# A nanobody on the helical face of a cyanobacterial toxin

The binder covers a mostly helical surface of a toxin from Cyanophyceae, along with a short strand near the start of the chain. This surface mixes hydrophobic side chains with charges of both signs.

Target: MQGYWLSEQAELDYREILAFTLEQWGVDQFNQYADLLENTFDRLVEMPALGSRRDDIKPGFYRYRVGQHYIFYRIAEETVQIARILHIRRNATATFFEGLRF

Starting nanobody: QVQLVESGGRLVQTGGSLRLSCAASGDTAIIRAMGWFRQAPGKEREFVAAIRLSSGNTYYADSVAGRFTISRDNAKNTVALQMNSLKPEDTAIYYCAASYYVVNYRYIDYWGQGTQVTVSS

Co-folded model of the target and the binder:
């Protein structure tokens, strides 16, 4: 893989997750969770098949758990394209992935 | 609240070198990335270089790769941009940027006031 790239929606998801973590748990937990997410993105670049296929949500999509969130991604153009990062308790449906912009 | 202060912009000759510095103050423990953007007259602000503070990984625009080097100083809250082999097209206002995340360069949380770099022929 050449690397990873977040959709516009995934960047907003990422920002919201980190802002919430900072507000609720402070700077140390913010930095630890940010490291966890960044390291997980790198791991998916190295091993894209780690996620579970979720063609039921959208054809060609994968899901991988990190902490309290799922990373939803696809593999395109030799890149791990991160579509959304959603809390594990969210019931993700196909509408969450409409209008994605990379 | 983060404040960014750039320094080092000046007039230099084509082929010359220049080092810019940016000091961050305030709530700096939440900064995850720092970098530089530039804006030439009549053009859009463009990405120049960034460093991810967690890993030290650096990223460069194609137009400056091999000529510019971003680094952080021993002081935790300072980044520098070493600019070598300067060309007239490098003339711009250079802005320090910081974010509590920088993944795709789409969202910058803090900007400096800018420092002018002018490269004469």
């Amino acid at each position: 893989m050449q690397g990873y790239w977040l959709s516009e929606q995934a960047e907003l998801d990422y920002r919201e997750i980190l802002a919430f973590t900072l507000e609720q748990w402070g700077v140390d937990q913010f930095n630890q969770y940010a490291d966890l997410l960044e390291n997980t993105f790198d791991r998916l670049v190295e091993m894209p098949a780690l996620g579970s296929r979720r063609d039921d949500i959208k054809p060609g999509f994968y899901r991988y758990r990190v902490g309290q969130h799922y990373i939803f991604y696809r593999i395109a153009e030799e890149t791990v394209q991160i579509a959304r990062i959603l809390h594990i308790r969210r019931n993700a449906t196909a509408t969450f992935f409409e209008g994605l912009r990379f | 609240q983060v404040q960014l202060v750039e320094s080092g912009g000046r007039l230099v000759q084509t082929g010359g070198s220049l080092r810019l510095s940016c000091a961050a103050s305030g709530d700096t423990a939440i900064i995850r990335a720092m970098g530089w953007f530039r804006q030439a007259p009549g053009k859009e602000r463009e990405f120049v270089a960034a460093i991810r503070l967690s890993s030290g990984n650096t990223y460069y625009a194609d137009s400056v790769a091999g000529r510019f080097t971003i680094s952080r100083d021993n002081a935790k809250n300072t980044v520098a941009l070493q600019m070598n082999s300067l060309k007239p097209e490098d003339t711009a206002i250079y802005y320090c940027a910081a974010s509590y995340y920088v993944v795709n360069y789409r969202y910058i949380d803090y900007w400096g006031q800018g420092t002018q770099v002018t490269v004469s022929s």

Numbering is sequential along each chain, with no antibody scheme applied. All structures are computed, and every verdict on binding is a prediction from a score of the modelled interface, not a measurement. Substitutions are always in the binder, and each design is built on and compared with the incumbent, the best design so far.

## Design 1

Problem: Binder I30 rests on target L22 and F30, S54 hydrogen-bonds to target E38, and N104 contacts target W5, L6 and E11. What does I30->W + S54->T + N104->Y do?

Solution: The modelled interface deteriorates sharply, and the starting design stays. No reliable pose emerges. Two large rings may crowd the site, but no single substitution can be blamed.

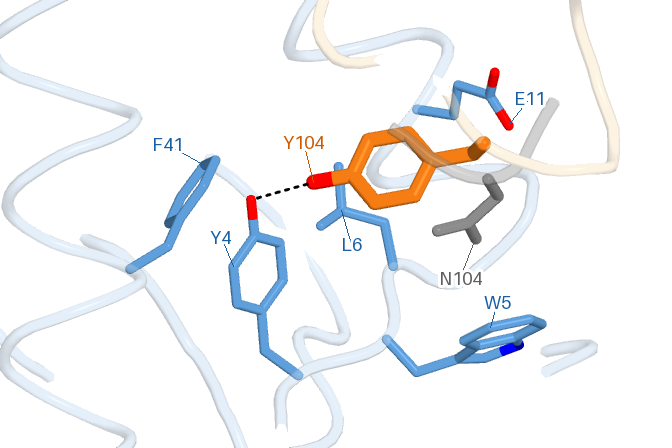
N104->Y near target W5, L6 and E11, with the old side chain gray, the new one orange and target residues blue. Here and below, any dashes link polar atoms that lie close in one sampled model; the text counts only contacts that most of the models share.

## Design 2

Problem: In CDR3, S99 grazes target R15, Y101 contacts target E11, Y14 and R15, and Y107 lies against target E11, L12 and R15. How does S99->G + Y101->I + Y107->G fare?

Solution: Together they are predicted to be harmless, but are not kept. G99 makes no lasting contact, I101 touches target Y14, and the G107 backbone hydrogen-bonds to target E11 and R15. These bonds may offset the lost rings.

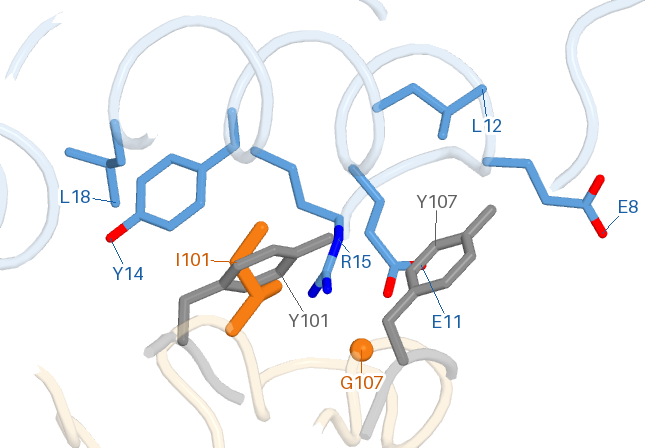
Y101->I and Y107->G near target E11, Y14 and R15.

## Design 3

Problem: Binder S54, in CDR2, hydrogen-bonds to target E38. What follows from S54->R alone?

Solution: The modelled interface improves, giving a new incumbent. R54 lies against target N31 and D35 and forms a salt bridge with D35, although binder Y100 loses target F30. A long, positive side chain probably suits this acidic stretch.

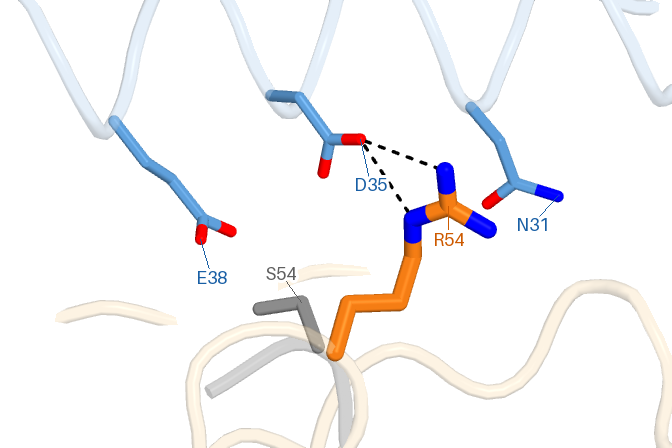
S54->R with target N31, D35 and E38.

## Design 4

Problem: Binder I30 touches target L22 and F30, S99 skims target R15, and Y101 meets target E11, Y14 and R15. What about I30->T + S99->G + Y101->F?

Solution: This design is superior by the score, and all three substitutions carry forward. T30 adds target V27, G99 has no stable partner, and F101 sits against target Y4, L6 and E11. Binder R52 moves its hydrogen bond from target Y4 to Y14, while binder N57 and Y59 gain bonds to target D42 and the Y4 backbone, respectively. Better seating along the strand may explain the gain, which belongs to the trio jointly.

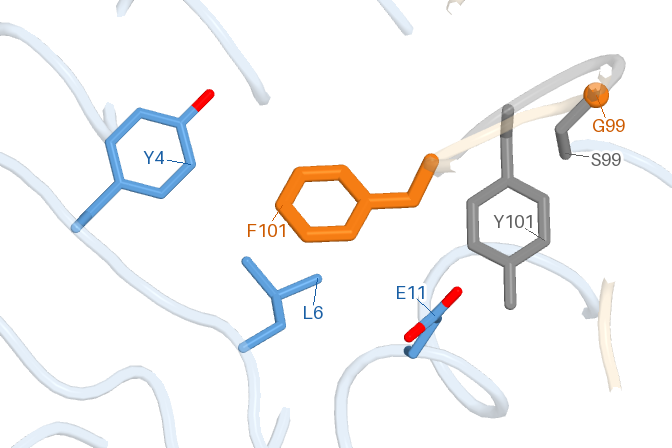
Y101->F and S99->G with target Y4, L6 and E11, the old binder overlaid on the new pose.

## Design 5

Problem: Binder Y100, in CDR3, now lies against target Y14, R15, L18 and F30. How does Y100->R compare?

Solution: It is predicted to be very harmful, so Y100 stays. R100 keeps those neighbours and hydrogen-bonds to the target R15 backbone, but brings two positive charges together. Binder Y59 also loses its bond to target Y4. Arginine's broad, charged tip may fit this largely hydrophobic patch poorly.

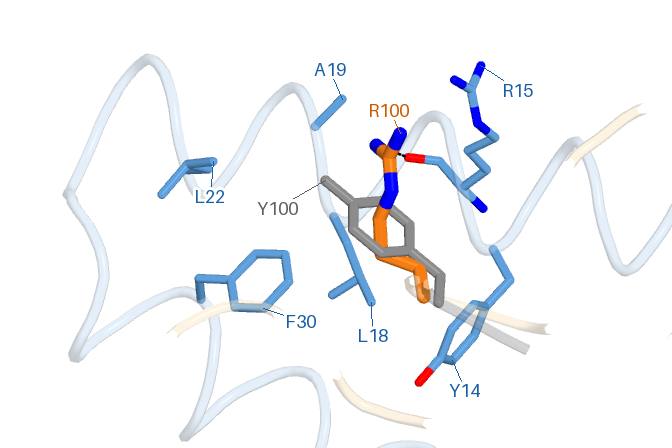
Y100->R among target Y14, R15, L18 and F30.

## Design 6

Problem: With binder Y100 still covering that patch beside target R15, what does the opposite charge, Y100->D, do?

Solution: The modelled interface deteriorates severely, and the design is dropped. D100 forms a salt bridge with target R15, but in a different pose and without the other contacts. One charge pair apparently cannot replace the hydrophobic cover.

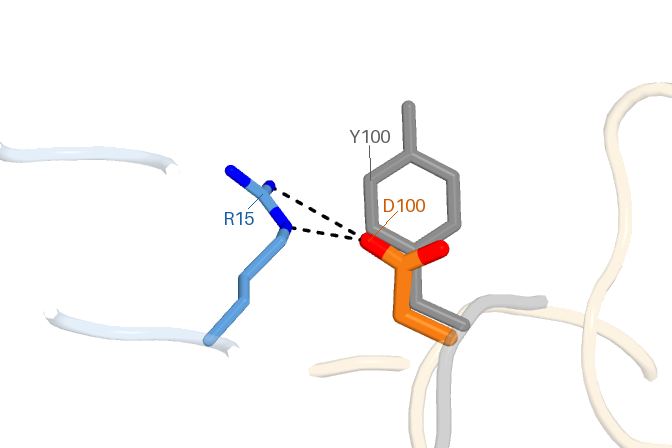
Y100->D with target R15, the old binder overlaid on the new pose.

## Design 7

Problem: Binder R54 forms a salt bridge with target D35. What happens with R54->L?

Solution: The result is far inferior by the score, and R54 remains. The pose changes and L54 finds no lasting partner. Leucine offers neither charge nor side-chain hydrogen bonds, a likely mismatch for this acidic surface.

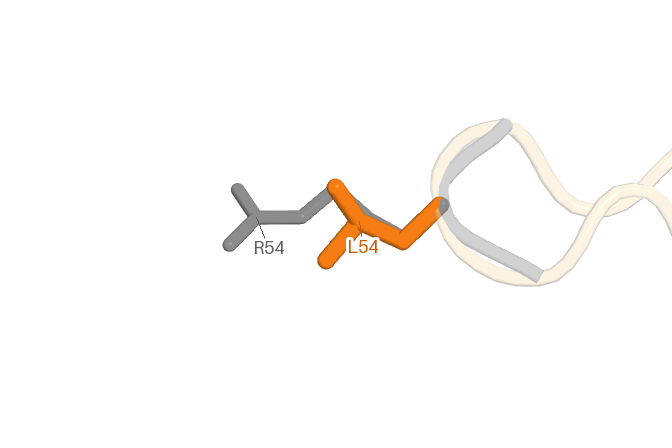
R54->L, the old binder overlaid on the new pose, with no target residue near enough to draw.

## Design 8

Problem: Binder Y59, in CDR2, touches target W5 and hydrogen-bonds to the target Y4 backbone. What comes of removing its hydroxyl with Y59->F?

Solution: The substitution is predicted to be helpful and joins the incumbent. F59 rests against both target Y4 and W5. Binder Y100 gains target A19, and the backbones of binder V103 and N104 gain hydrogen bonds to target E11. Without the hydroxyl, the ring and nearby CDR3 may settle more snugly.

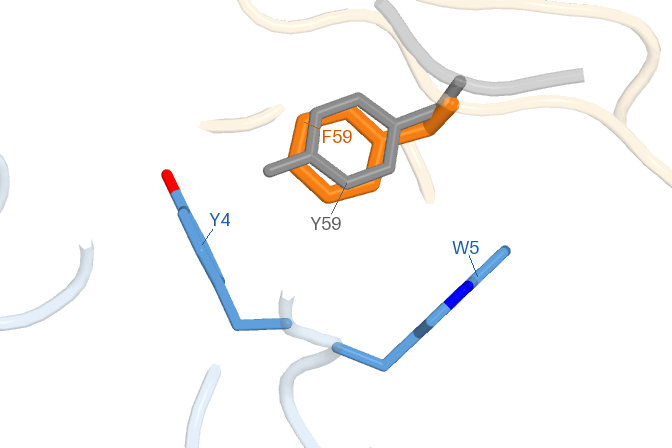
Y59->F with target Y4 and W5.

## Design 9

Problem: Binder R54 still pairs with target D35. How does R54->H fare?

Solution: The modelled interface is essentially unchanged, and R54 is retained. H54 only brushes target D35, so the salt bridge seems dispensable. Histidine's polarity may be why it is tolerated where leucine is not.

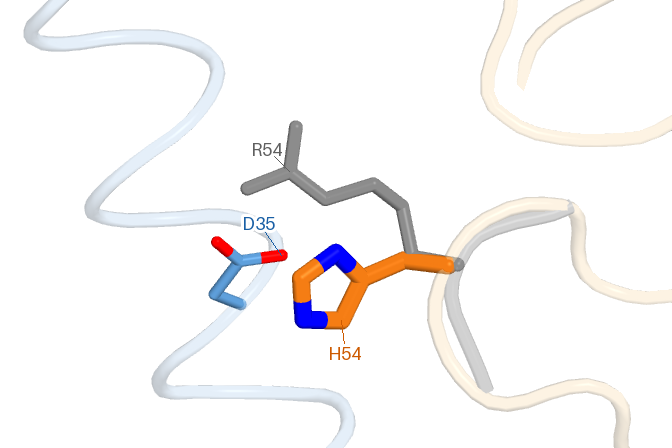
R54->H beside target D35.

## Design 10

Problem: Binder R32, in CDR1, touches target F30 and A34, hydrogen-bonds to N31, and forms salt bridges with D35 and E38. What does R32->Y do?

Solution: The modelled interface deteriorates greatly, leaving the incumbent in place. The binder adopts another pose, with Y32 disengaged. Arginine probably anchors this region by combining a nonpolar stem with a tip that pairs with two acids.

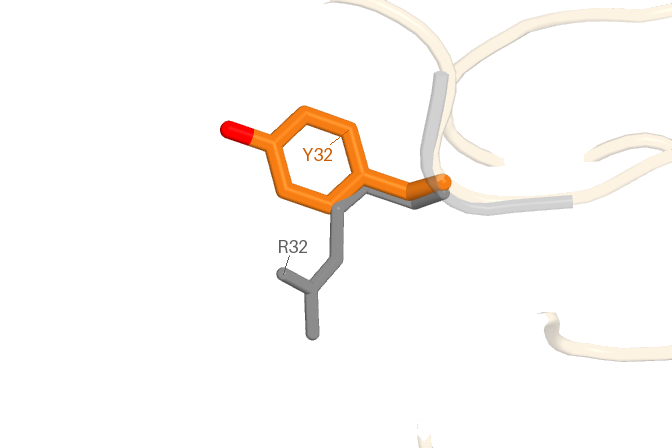
R32->Y, the old binder overlaid on the new pose, with no target residue in range.

## Design 11

Problem: The binder A29 backbone bonds to target N31, T30 touches target L22, V27 and F30, and R32 pairs with target D35 and E38. What follows from A29->G + T30->Y + R32->P?

Solution: By the score this design is far inferior, and it is discarded. The pose changes, and none of the three residues holds onto the target. Losing R32 could suffice, given design 10, but the effects are not separated.

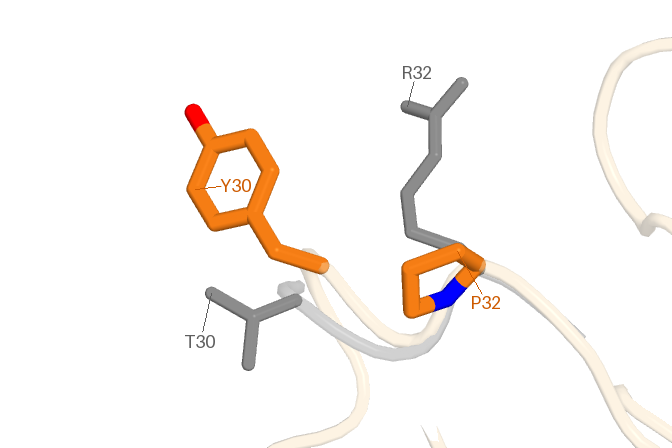
R32->P and T30->Y, the old binder overlaid on the new pose, with no target residue close by.

## Design 12

Problem: With F59 in place, binder Y100 touches target Y14, R15, L18, A19 and F30. How does Y100->D fare in this setting?

Solution: Again it is predicted to be very harmful and is not kept. In an altered pose, D100 scarcely reaches target R15. Aspartate seems too short and polar for this patch.

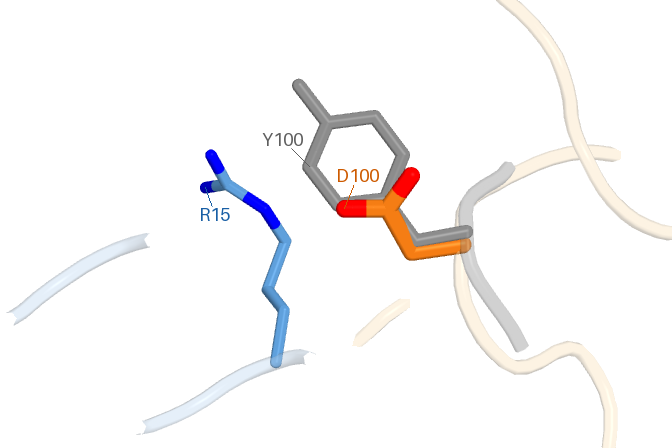
Y100->D near target R15, the old binder overlaid on the new pose.

## Design 13

Problem: Binder N57, in CDR2, hydrogen-bonds to target D42. What does N57->D change?

Solution: The two designs are about level by the score, so N57 stays. D57 sits near the like charge of target D42 but hydrogen-bonds to target Y4, which may compensate.

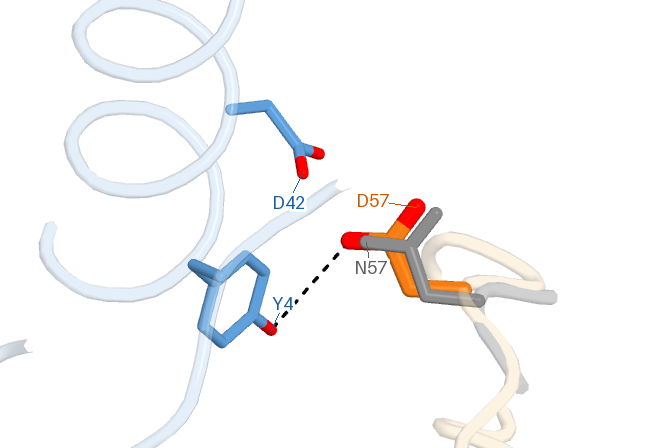
N57->D with target Y4 and D42.

## Design 14

Problem: Binder Y107 lies against target E11, L12 and R15, and its backbone bonds to R15. What about Y107->W?

Solution: The modelled interface deteriorates, and Y107 is kept. W107 makes the same contacts, so these do not explain the loss. The larger ring may fit less comfortably.

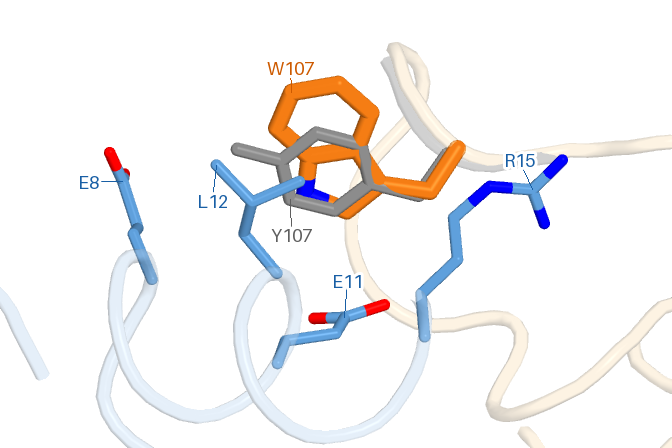
Y107->W with target E8, E11, L12 and R15.

## Design 15

Problem: Binder Y100 spans target Y14, R15, L18, A19 and F30. What does Y100->K do?

Solution: It is predicted to be harmless, though it is not adopted. K100 keeps all but target A19, despite its charge lying near target R15. Repulsion alone therefore seems not to explain design 5. Lysine's slimmer, flexible chain may fit better than arginine, although the incumbent has also changed.

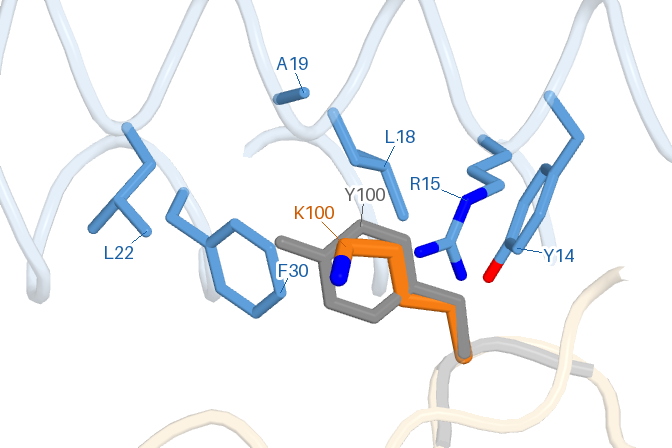
Y100->K among target Y14, R15, L18 and F30.

## Design 16

Problem: Binder V103, in CDR3, touches target W5, and its backbone hydrogen-bonds to target E11. How does V103->P compare?

Solution: It is inferior by the score, so V103 remains. P103 touches target Y4 instead, binder F59 loses target Y4 and W5, and binder R52 loses its bond to target Y14. Proline has no backbone NH to offer E11 and probably reshapes the loop.

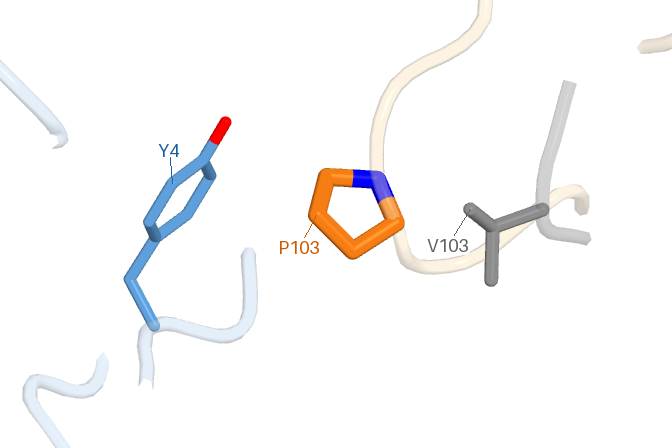
V103->P with target Y4, the old binder overlaid on the new pose.

## Design 17

Problem: Binder D109, in CDR3, forms a salt bridge with target R15. What follows from D109->Y?

Solution: A large deterioration of the modelled interface keeps the incumbent in place. Y109 lies against target R15, but the salt bridge is gone, as is the backbone bond from binder Y107. The acid probably holds R15 in position for both.

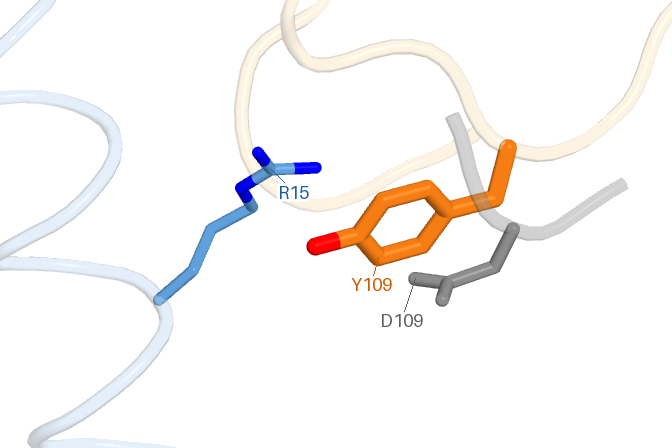
D109->Y beside target R15.

## Design 18

Problem: Binder A29, in CDR1, hydrogen-bonds to target N31 through its backbone. What does A29->F do?

Solution: The predicted effect is neutral, and A29 stays. F29 keeps the same bond and adds no contact, suggesting that the side chain matters little here.

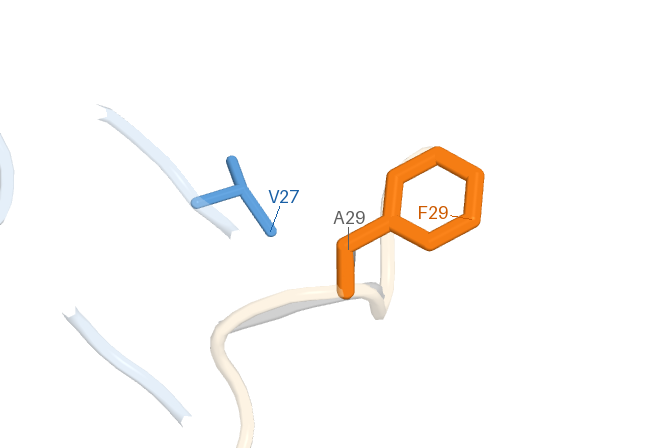
A29->F near target V27.

## Design 19

Problem: Binder R52 hydrogen-bonds to target Y14 and pairs with target E38, N57 bonds to target D42, and Y100 covers the patch around target L18. How does R52->S + N57->Y + Y100->W fare?

Solution: The combination is predicted to be very harmful and is set aside. The pose shifts, S52 and Y57 disengage, and W100 keeps the patch except for target Y14. Binder F59 loses target Y4 and W5. The lost CDR2 bonds are a plausible cause, but no substitution is isolated.

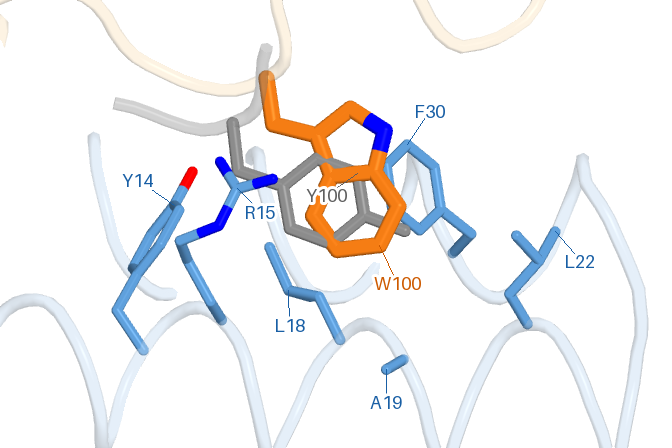
Y100->W among target Y14, R15, L18, A19 and F30.

## The resulting binder

Design 8 is the overall best. It carries I30->T + S54->R + Y59->F + S99->G + Y101->F, and its confidently modelled interface is far superior to the start by the score.

Sequence: QVQLVESGGRLVQTGGSLRLSCAASGDTATIRAMGWFRQAPGKEREFVAAIRLRSGNTFYADSVAGRFTISRDNAKNTVALQMNSLKPEDTAIYYCAAGYFVVNYRYIDYWGQGTQVTVSS

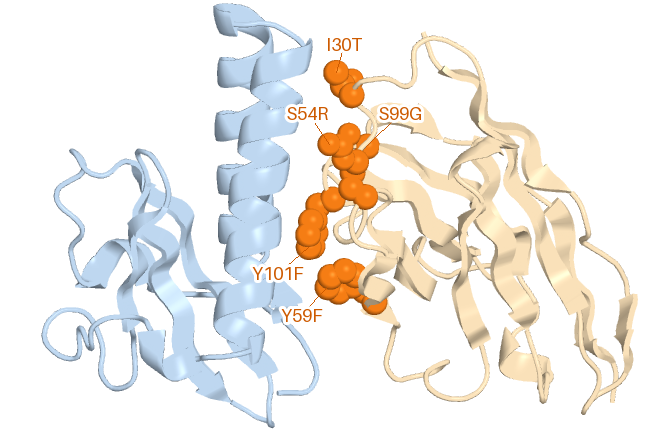
The final complex, with the target pale blue, the binder pale orange and side chains that differ from the start as orange spheres.

## What this target wants

The predictions favor complementary charges at two places. Target D35 and E38 are met by binder R32, supported by R52 and a polar residue at 54, either arginine or histidine. Target R15 is best met by an acid at binder 109.

They also favor covering the hydrophobic surface. At binder 100, tyrosine spans target Y14, L18, A19 and F30, and lysine does about as well. Binder F59 and F101 cover the target strand, while T30 meets target L22, V27 and F30, though T30 and F101 are supported only as part of a group. The backbones of binder 103 and 104 bond to target E11. Binder positions 29 and 57 tolerate the substitutions tried.

The predictions argue against replacing binder R32 or D109 with tyrosine, and against leucine at 54, aspartate or arginine at 100, proline at 103 and tryptophan at 107.